Researcher: The target is a histidine kinase from Desulfobulbaceae, possibly just one domain of it.

Target sequence: MKDLQWNREFALEQAGEDEELLAELLELLISASGADLARIKQGYQEQDAGKMADAAHSIKGAAASLGIEEFRQTASALEQAGRSGDLAGAFALLPALEDIISQLADLK

Starting minibinder: MRRRRRRLLRRLLDIAKESGFAEEVEKALEKVESPRQLKAVIDILMAAFGGEDPEIAAFFYELYEEAEEE

A model of the two together, with the target as the first chain:
Amino acid sequence: MKDLQWNREFALEQAGEDEELLAELLELLISASGADLARIKQGYQEQDAGKMADAAHSIKGAAASLGIEEFRQTASALEQAGRSGDLAGAFALLPALEDIISQLADLK
Amino acid sequence: MRRRRRRLLRRLLDIAKESGFAEEVEKALEKVESPRQLKAVIDILMAAFGGEDPEIAAFFYELYEEAEEE
Repeated sequence: MKDLQWNREFALEQAGEDEELLAELLELLISASGADLARIKQGYQEQDAGKMADAAHSIKGAAASLGIEEFRQTASALEQAGRSGDLAGAFALLPALEDIISQLADLK
Repeated sequence: MRRRRRRLLRRLLDIAKESGFAEEVEKALEKVESPRQLKAVIDILMAAFGGEDPEIAAFFYELYEEAEEE
């Protein structure tokens, strides 16, 4: 298993030192990011780089709220590719986002 | 007085229900006891809802500002 860049101490601080709340926040993040990932896939199918960028921006914000730095960085890269109209570049980052979501599901 | 916060949270749950995240949102909100914890929930929900509807994004920013004042 790769080391995921996650500042868990920061995330726990956001949850008010409540481990149970942190677990619920992580579950919520995984669900919301999964929906955003589907929107990225749909944007690619529609040749809509802006839609891809918008969904990636949402993932970036959620990742920042819980200090999941690798997720934030990858989402930021996809957002930037989408903003520049680089459909192929944005799509190439999609597997990395999927892998991080899978790793987050294992960290509960 | 907490009437405004309660009304905003009710609207948040209605939106989450329409989007299929109602159970997850409800569980998280039941554990929220402080403004920092509410902010954490809001940040994640903005990722799910705020990018598709500017009025919903404005609502989340209003709720976020309420959480920061406490």

Modeller: The structures and outcomes here all come from prediction, with no binding measured.

Researcher: What do R36Q, A47G, E52R and E65A do to the starting design's binding?

Modeller: Nothing notable; predicted binding holds steady, so none is kept. Binder E52 forms a salt bridge with target R39. Arginine pairs with target D36 instead but sits near R39's like charge, perhaps an even trade. Binder Q36 gains a hydrogen bond to target E13's backbone, G47 has less contact with target A62, and position 65 stays off the interface.

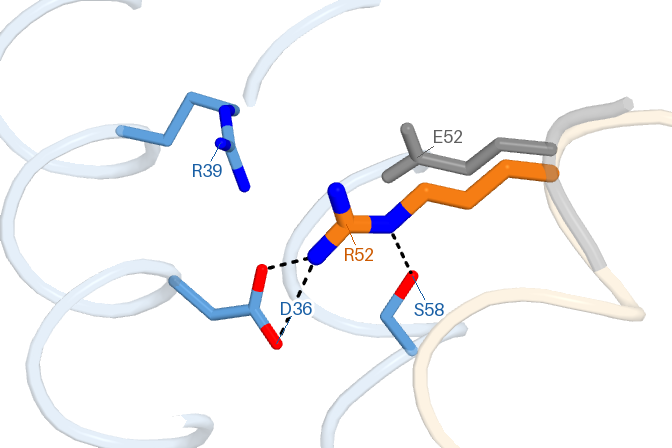
E52R near target D36, R39 and S58, with the old binder laid onto the new pose, the old side chain gray, the new one orange and target residues blue. In every panel, a dashed line is a polar contact in that particular model; the discussion ignores those that don't recur across predictions.

Researcher: Do G20E, A47G, G50S and E52R leave the starting affinity intact?

Modeller: No, predicted affinity actually rises sharply, making this the current lead. Binder R52 again pairs with target D36, now adding hydrogen bonds involving the backbone at target A32 and S58. Binder E20 grazes target S31 and A35, S50 brushes target H57 and S58, and unchanged D43 gains hydrogen bonds to target S65. A47G and E52R also appeared in the neutral step, so the combination seems to matter.

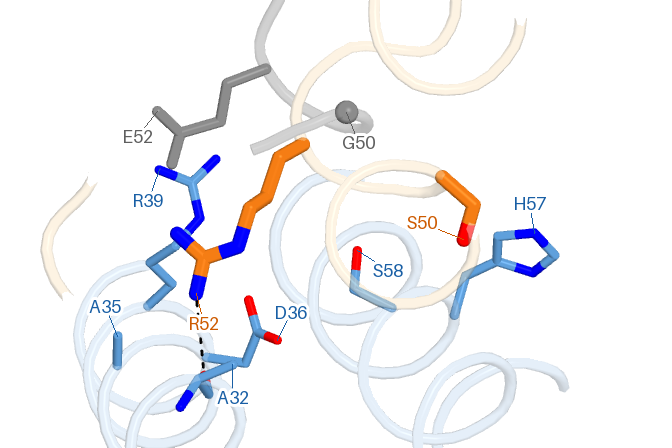
E52R and G50S with target A32, D36, R39, H57 and S58.

Researcher: What's the binding verdict on E24Y, G47H, F49T and R52N?

Modeller: Unfavorable: much weaker predicted binding, with no reliable placement of the binder. The changes remove binder E24's hydrogen bond to target S31 and R52's salt bridge. Histidine may also crowd target G61 and A62, but the causes can't be separated.

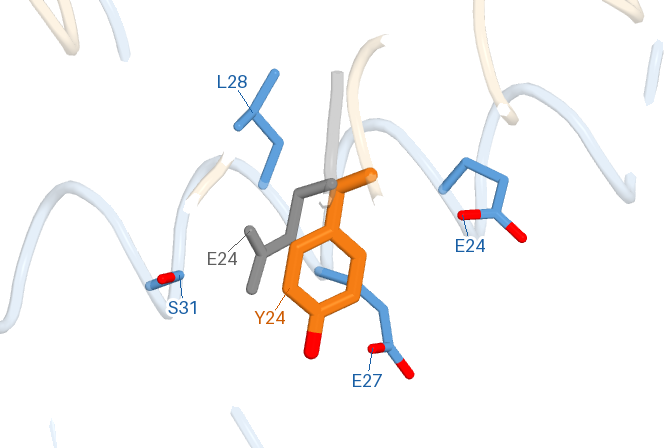
E24Y with target E24, E27, L28 and S31.

Researcher: Is the set F21I, K27M, D43Y and R52K an upgrade?

Modeller: No, a predicted downgrade. Binder K52 stays near the positive target R39 but loses arginine's salt bridge and hydrogen bonds, so charge alone seems insufficient. Binder Y43 touches target Q14 and S65 without aspartate's hydrogen bonds. Binder I21 trades target L28 for S31, while position 27 still only skims target E24.

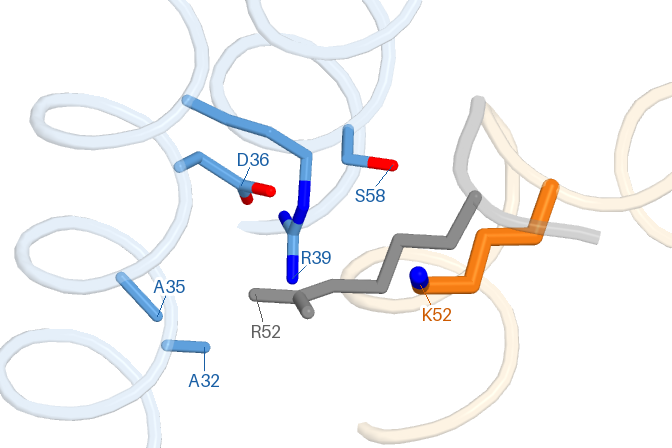
R52K with target A32, D36, R39 and S58.

Researcher: What do V25F and A40E do to binding?

Modeller: They greatly weaken predicted binding, leaving the complex uncertain. In the current lead, binder V25 rests against target L28, and A40 lies near target Q14 and L25. A large ring might not fit, or a charge might be poorly tolerated beside leucine.

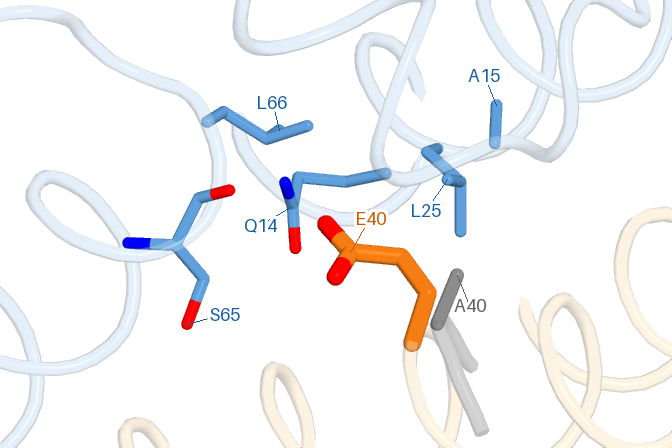
A40E with target Q14, A15, L25, S65 and L66.

Researcher: Do E20N, E24L, G47A and R52Q leave affinity intact?

Modeller: No, predicted affinity drops steeply, and no dependable arrangement emerges. Neutral glutamine cannot keep binder R52's salt bridge, leucine cannot keep E24's hydrogen bond, and alanine adds a methyl near target A62. Any of these, or the loop change at 20, could contribute.

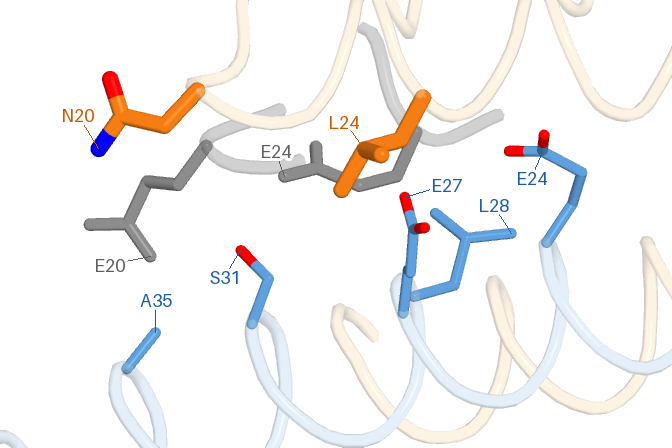
E24L and E20N with target E27, L28, S31 and A35.

Researcher: What's the verdict on E20R with G47S?

Modeller: Unfavorable: far weaker computed binding, without a trustworthy pose. Both binder positions touch the target only lightly in the current lead. Glycine 47 may let the binder's third helix approach target G61 and A62 closely, but the charge reversal at 20 could matter as much.

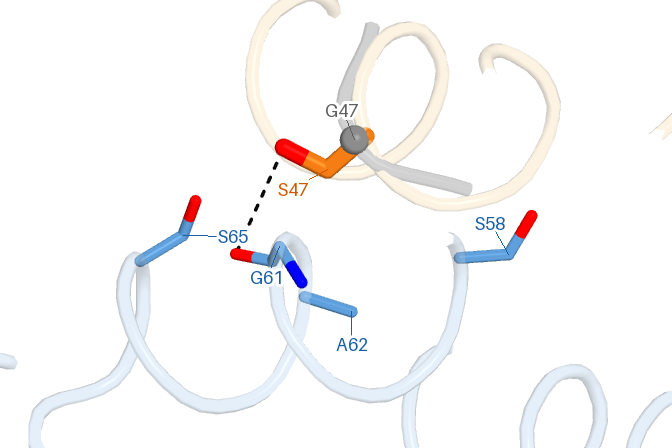
G47S with target S58, G61, A62 and S65.

Researcher: Is the combination R10G, D14E, E23G and I44L an upgrade?

Modeller: No, more of a predicted sidegrade, so it is dropped. The first three positions make no lasting target contact. Binder I44 nestles among target L25, L28 and L66; leucine keeps the first two and reaches L29, A62 and S65. Its backbone bonds to target S65 as binder D43's lets go. This greasy patch apparently accepts either isomer.

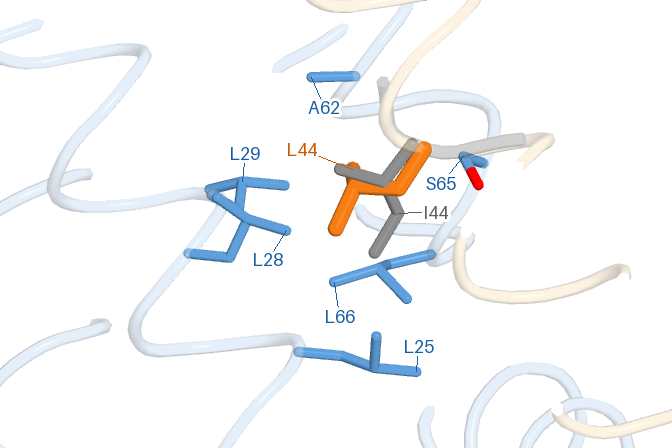
I44L with target L25, L28, L29, A62, S65 and L66.

Researcher: What do Q37N and I44L do to binding?

Modeller: They weaken it considerably in the prediction. Since I44L was tolerated before, suspicion falls on Q37N. Yet binder N37 retains glutamine's hydrogen bond to target A15's backbone and its contact with target L21. The losses are elsewhere: binder D43's bonds to target S65 and R52's to target A32. Perhaps the shorter side chain shifts the helix.

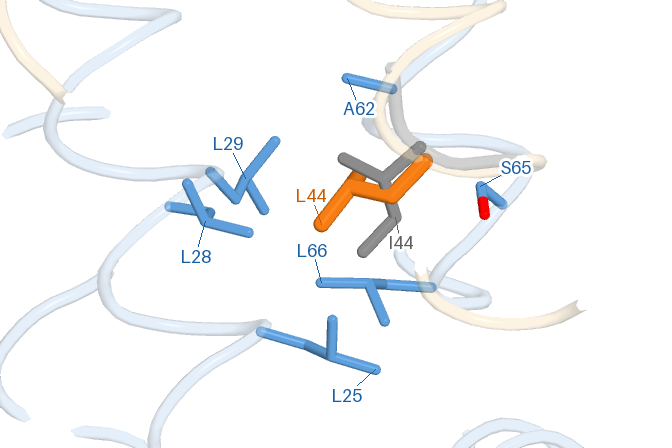
I44L with target L25, L28, A62, S65 and L66.

Researcher: Does R52V alone leave affinity intact?

Modeller: No, computed affinity falls a long way. Valine touches target R39 but can supply neither the salt bridge to target D36 nor arginine's side-chain hydrogen bonding. Binder D43 also loses its bonds to target S65. This isolates position 52, suggesting that arginine's polar contacts outweigh its proximity to a like charge.

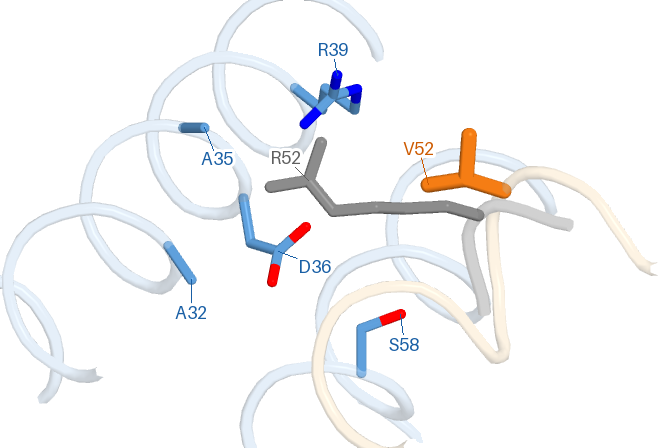
R52V with target A32, D36, R39 and S58.

Researcher: What's the binding verdict on A48V?

Modeller: Favorable: stronger predicted binding, and it becomes the current lead. Binder position 48 keeps its backbone hydrogen bond to target S58, and valine's extra methyls reach target A32, probably filling a small gap. Binder I44 also gains contact with target L29, A62 and S65, although R52 loses its bond to S58.

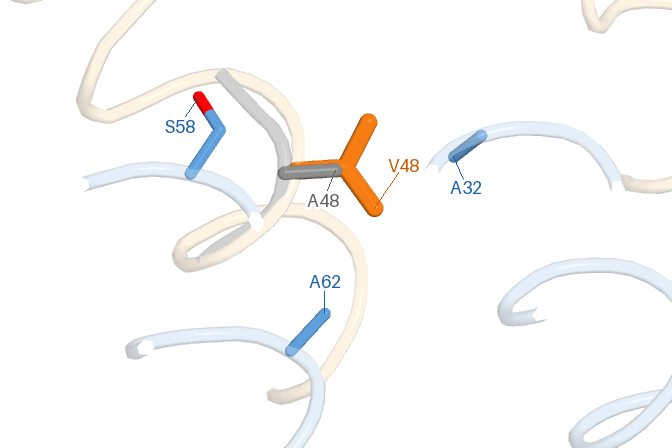
A48V with target A32, S58 and A62.

Researcher: Is L9I with R36Q an upgrade?

Modeller: Yes, a predicted upgrade, and both carry forward. Binder position 9 stays clear of the target. At 36, glutamine keeps the hydrogen bond to target E13's backbone but gives up arginine's salt bridge with that residue. The contacts don't explain the gain, and R36Q was also part of a neutral step.

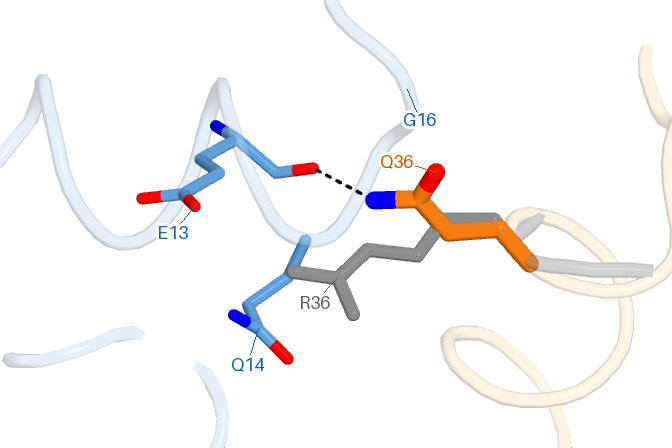
R36Q with target E13, Q14 and G16.

Researcher: What do A28D and Q36N do to binding?

Modeller: They substantially weaken modelled binding. Binder A28 sits lightly against target L21, E24 and L25; aspartate puts a negative charge beside that glutamate, which probably repels it. The shorter binder N36 loses the bond to target E13 and merely brushes Q14. Both could hurt.

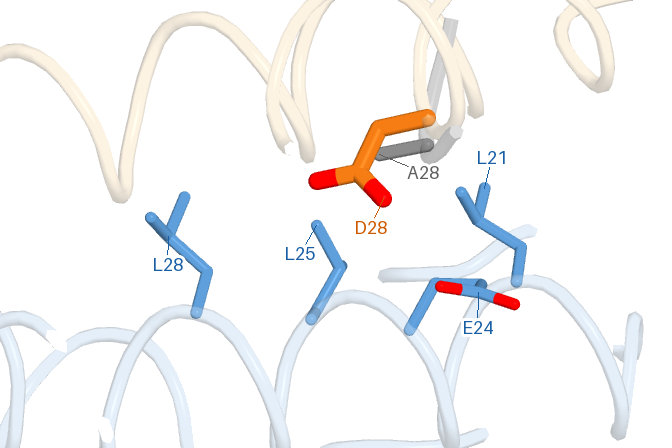
A28D with target L21, E24, L25 and L28.

Researcher: Do K27N, A28N, S50A and R52Q leave affinity intact?

Modeller: No, predicted affinity plunges, and the binder's position becomes uncertain. Losing binder R52's pairing with target D36 is a likely cause, given R52V. The step also shortens binder 27 beside target E24, enlarges 28 and removes the hydroxyl at 50, so the blame may be shared.

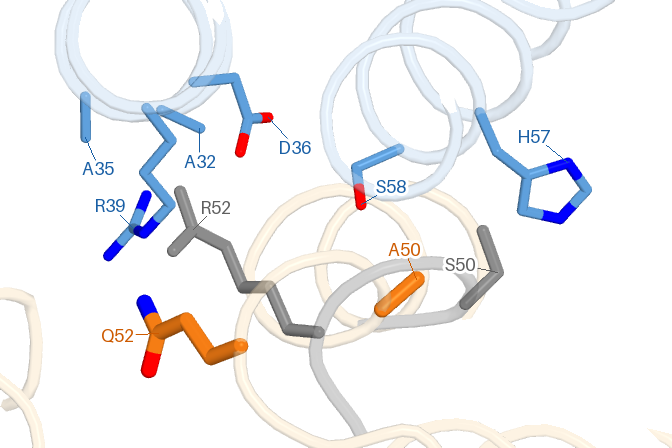
R52Q and S50A with target A32, D36, R39, H57 and S58.

Researcher: What's the verdict on Q37Y?

Modeller: Unfavorable: much weaker predicted binding, with no credible docking. In the current lead, binder Q37 lies against target L21 and hydrogen-bonds to target D18 and A15's backbone. A rigid ring probably cannot reproduce that fit. Together with the asparagine step, this suggests glutamine's length and amide both count.

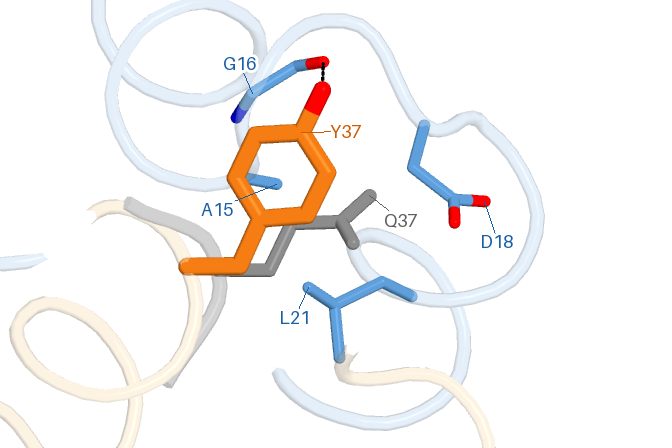
Q37Y with target A15, G16, D18 and L21.

Researcher: Is the set S19T, K27R, K39L and I42L an upgrade?

Modeller: Yes, a computed upgrade, and all four enter the current lead. Binder K27 only touches target E24, whereas arginine also forms a salt bridge with it. That is the plausible source of the gain, although the other three, which make no persistent target contact, could act through the binder's fold.

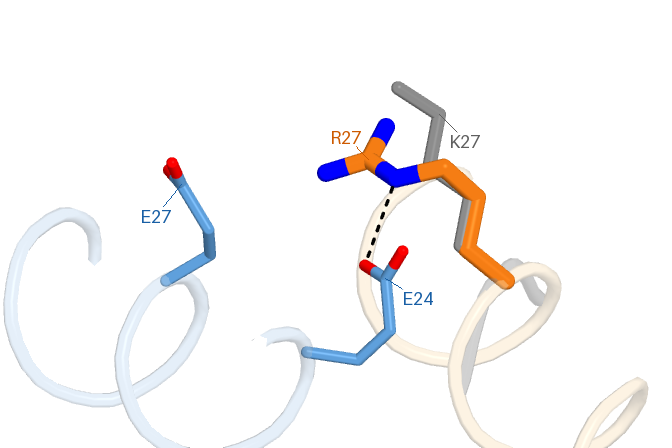
K27R with target E24 and E27.

Researcher: What does E24L do to binding?

Modeller: Nothing notable; predicted binding is steady, and glutamate stays. Binder L24 loses the hydrogen bond to target S31 but keeps contact with target L28 and adds E27. That bond therefore looks dispensable here, and E24L probably wasn't the main problem in its earlier combination.

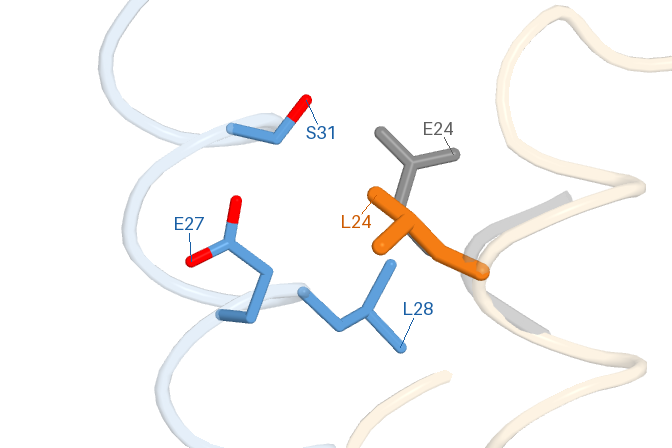
E24L with target E27, L28 and S31.

Researcher: Do F21M, E24M, K31V and G47T leave affinity intact?

Modeller: No, modelled affinity drops heavily. Both methionines largely preserve the old packing, while binder V31 no longer reaches target E24. Binder T47 meets target G61 and bonds to A62's backbone, but binder I44 loses target A62 and S65, and D43 loses its backbone bond to S65. Threonine may push the helices apart, though this step doesn't isolate it.

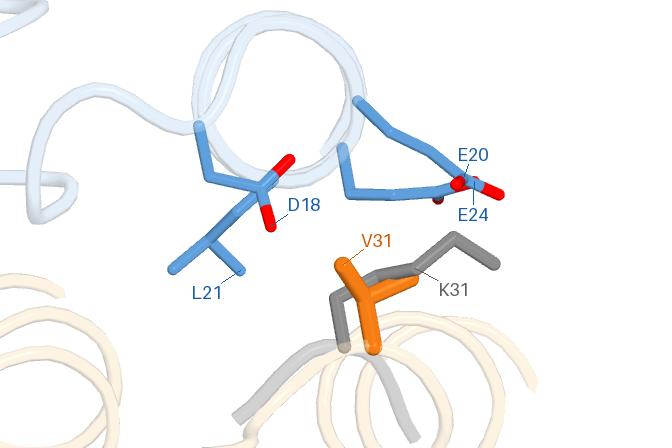
K31V with target D18, E20, L21 and E24.

Researcher: What's the binding verdict on R27Y, V41W, I44Q and R52Y?

Modeller: Unfavorable: far weaker predicted binding, and no well-defined complex. The tyrosines remove the salt bridges to target E24 and D36. Binder Q44 brings a polar amide into the leucine patch, and W41 adds bulk near target L21 and L25. Each is a plausible liability.

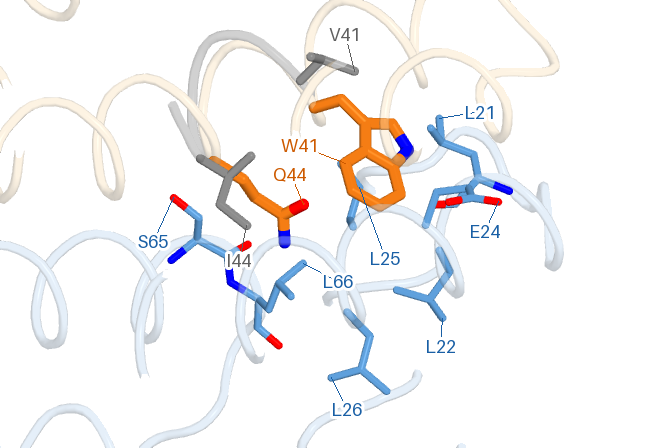
I44Q and V41W with target L21, L25, S65 and L66, the variant laid onto the earlier design's pose.

Researcher: Which design comes out best overall?

Modeller: The one carrying L9I, S19T, G20E, K27R, R36Q, K39L, I42L, A47G, A48V, G50S and E52R. It is predicted to bind far better than the start, with a confidently modelled interface.

Final sequence: MRRRRRRLIRRLLDIAKETEFAEEVERALEKVESPQQLLAVLDILMGVFSGRDPEIAAFFYELYEEAEEE

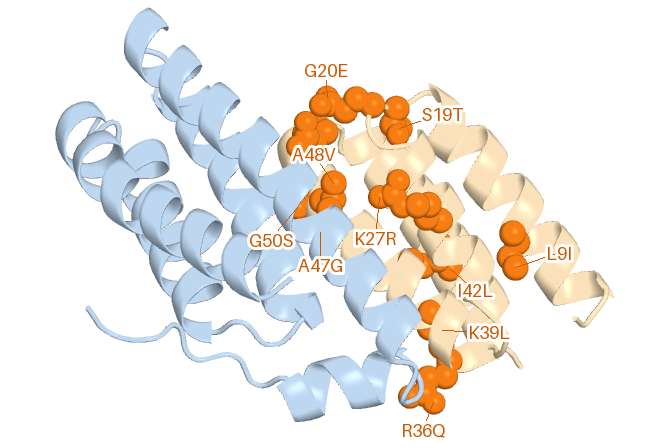
The whole final complex, with the target pale blue, the binder pale orange and side chains that differ from the start as orange spheres.

Researcher: What does this target want from a binder?

Modeller: The predictions favor a hydrophobic center with polar contacts around it. In the center, binder 44 suits isoleucine, or possibly leucine, against target L25, L29 and L66. Valine at 48 and phenylalanine at 21 cover target A32, with F21 also meeting target L28.

Around that, they favor binder R52 paired with target D36, R27 paired with target E24, and Q37 reaching target A15's backbone. These have the best support at 52 and 37, where single changes were very costly. Binder Q36 bonds to target E13's backbone, D43 to target S65, and G51's backbone to target R39 and S58. Position 24 accepts glutamate or leucine.

The predictions argue against replacing R52 or Q37. More tentatively, because these changes came in groups, avoid anything larger than glycine at binder 47, acids at 28 or 40, large rings at 25 or 41, and a polar side chain at 44.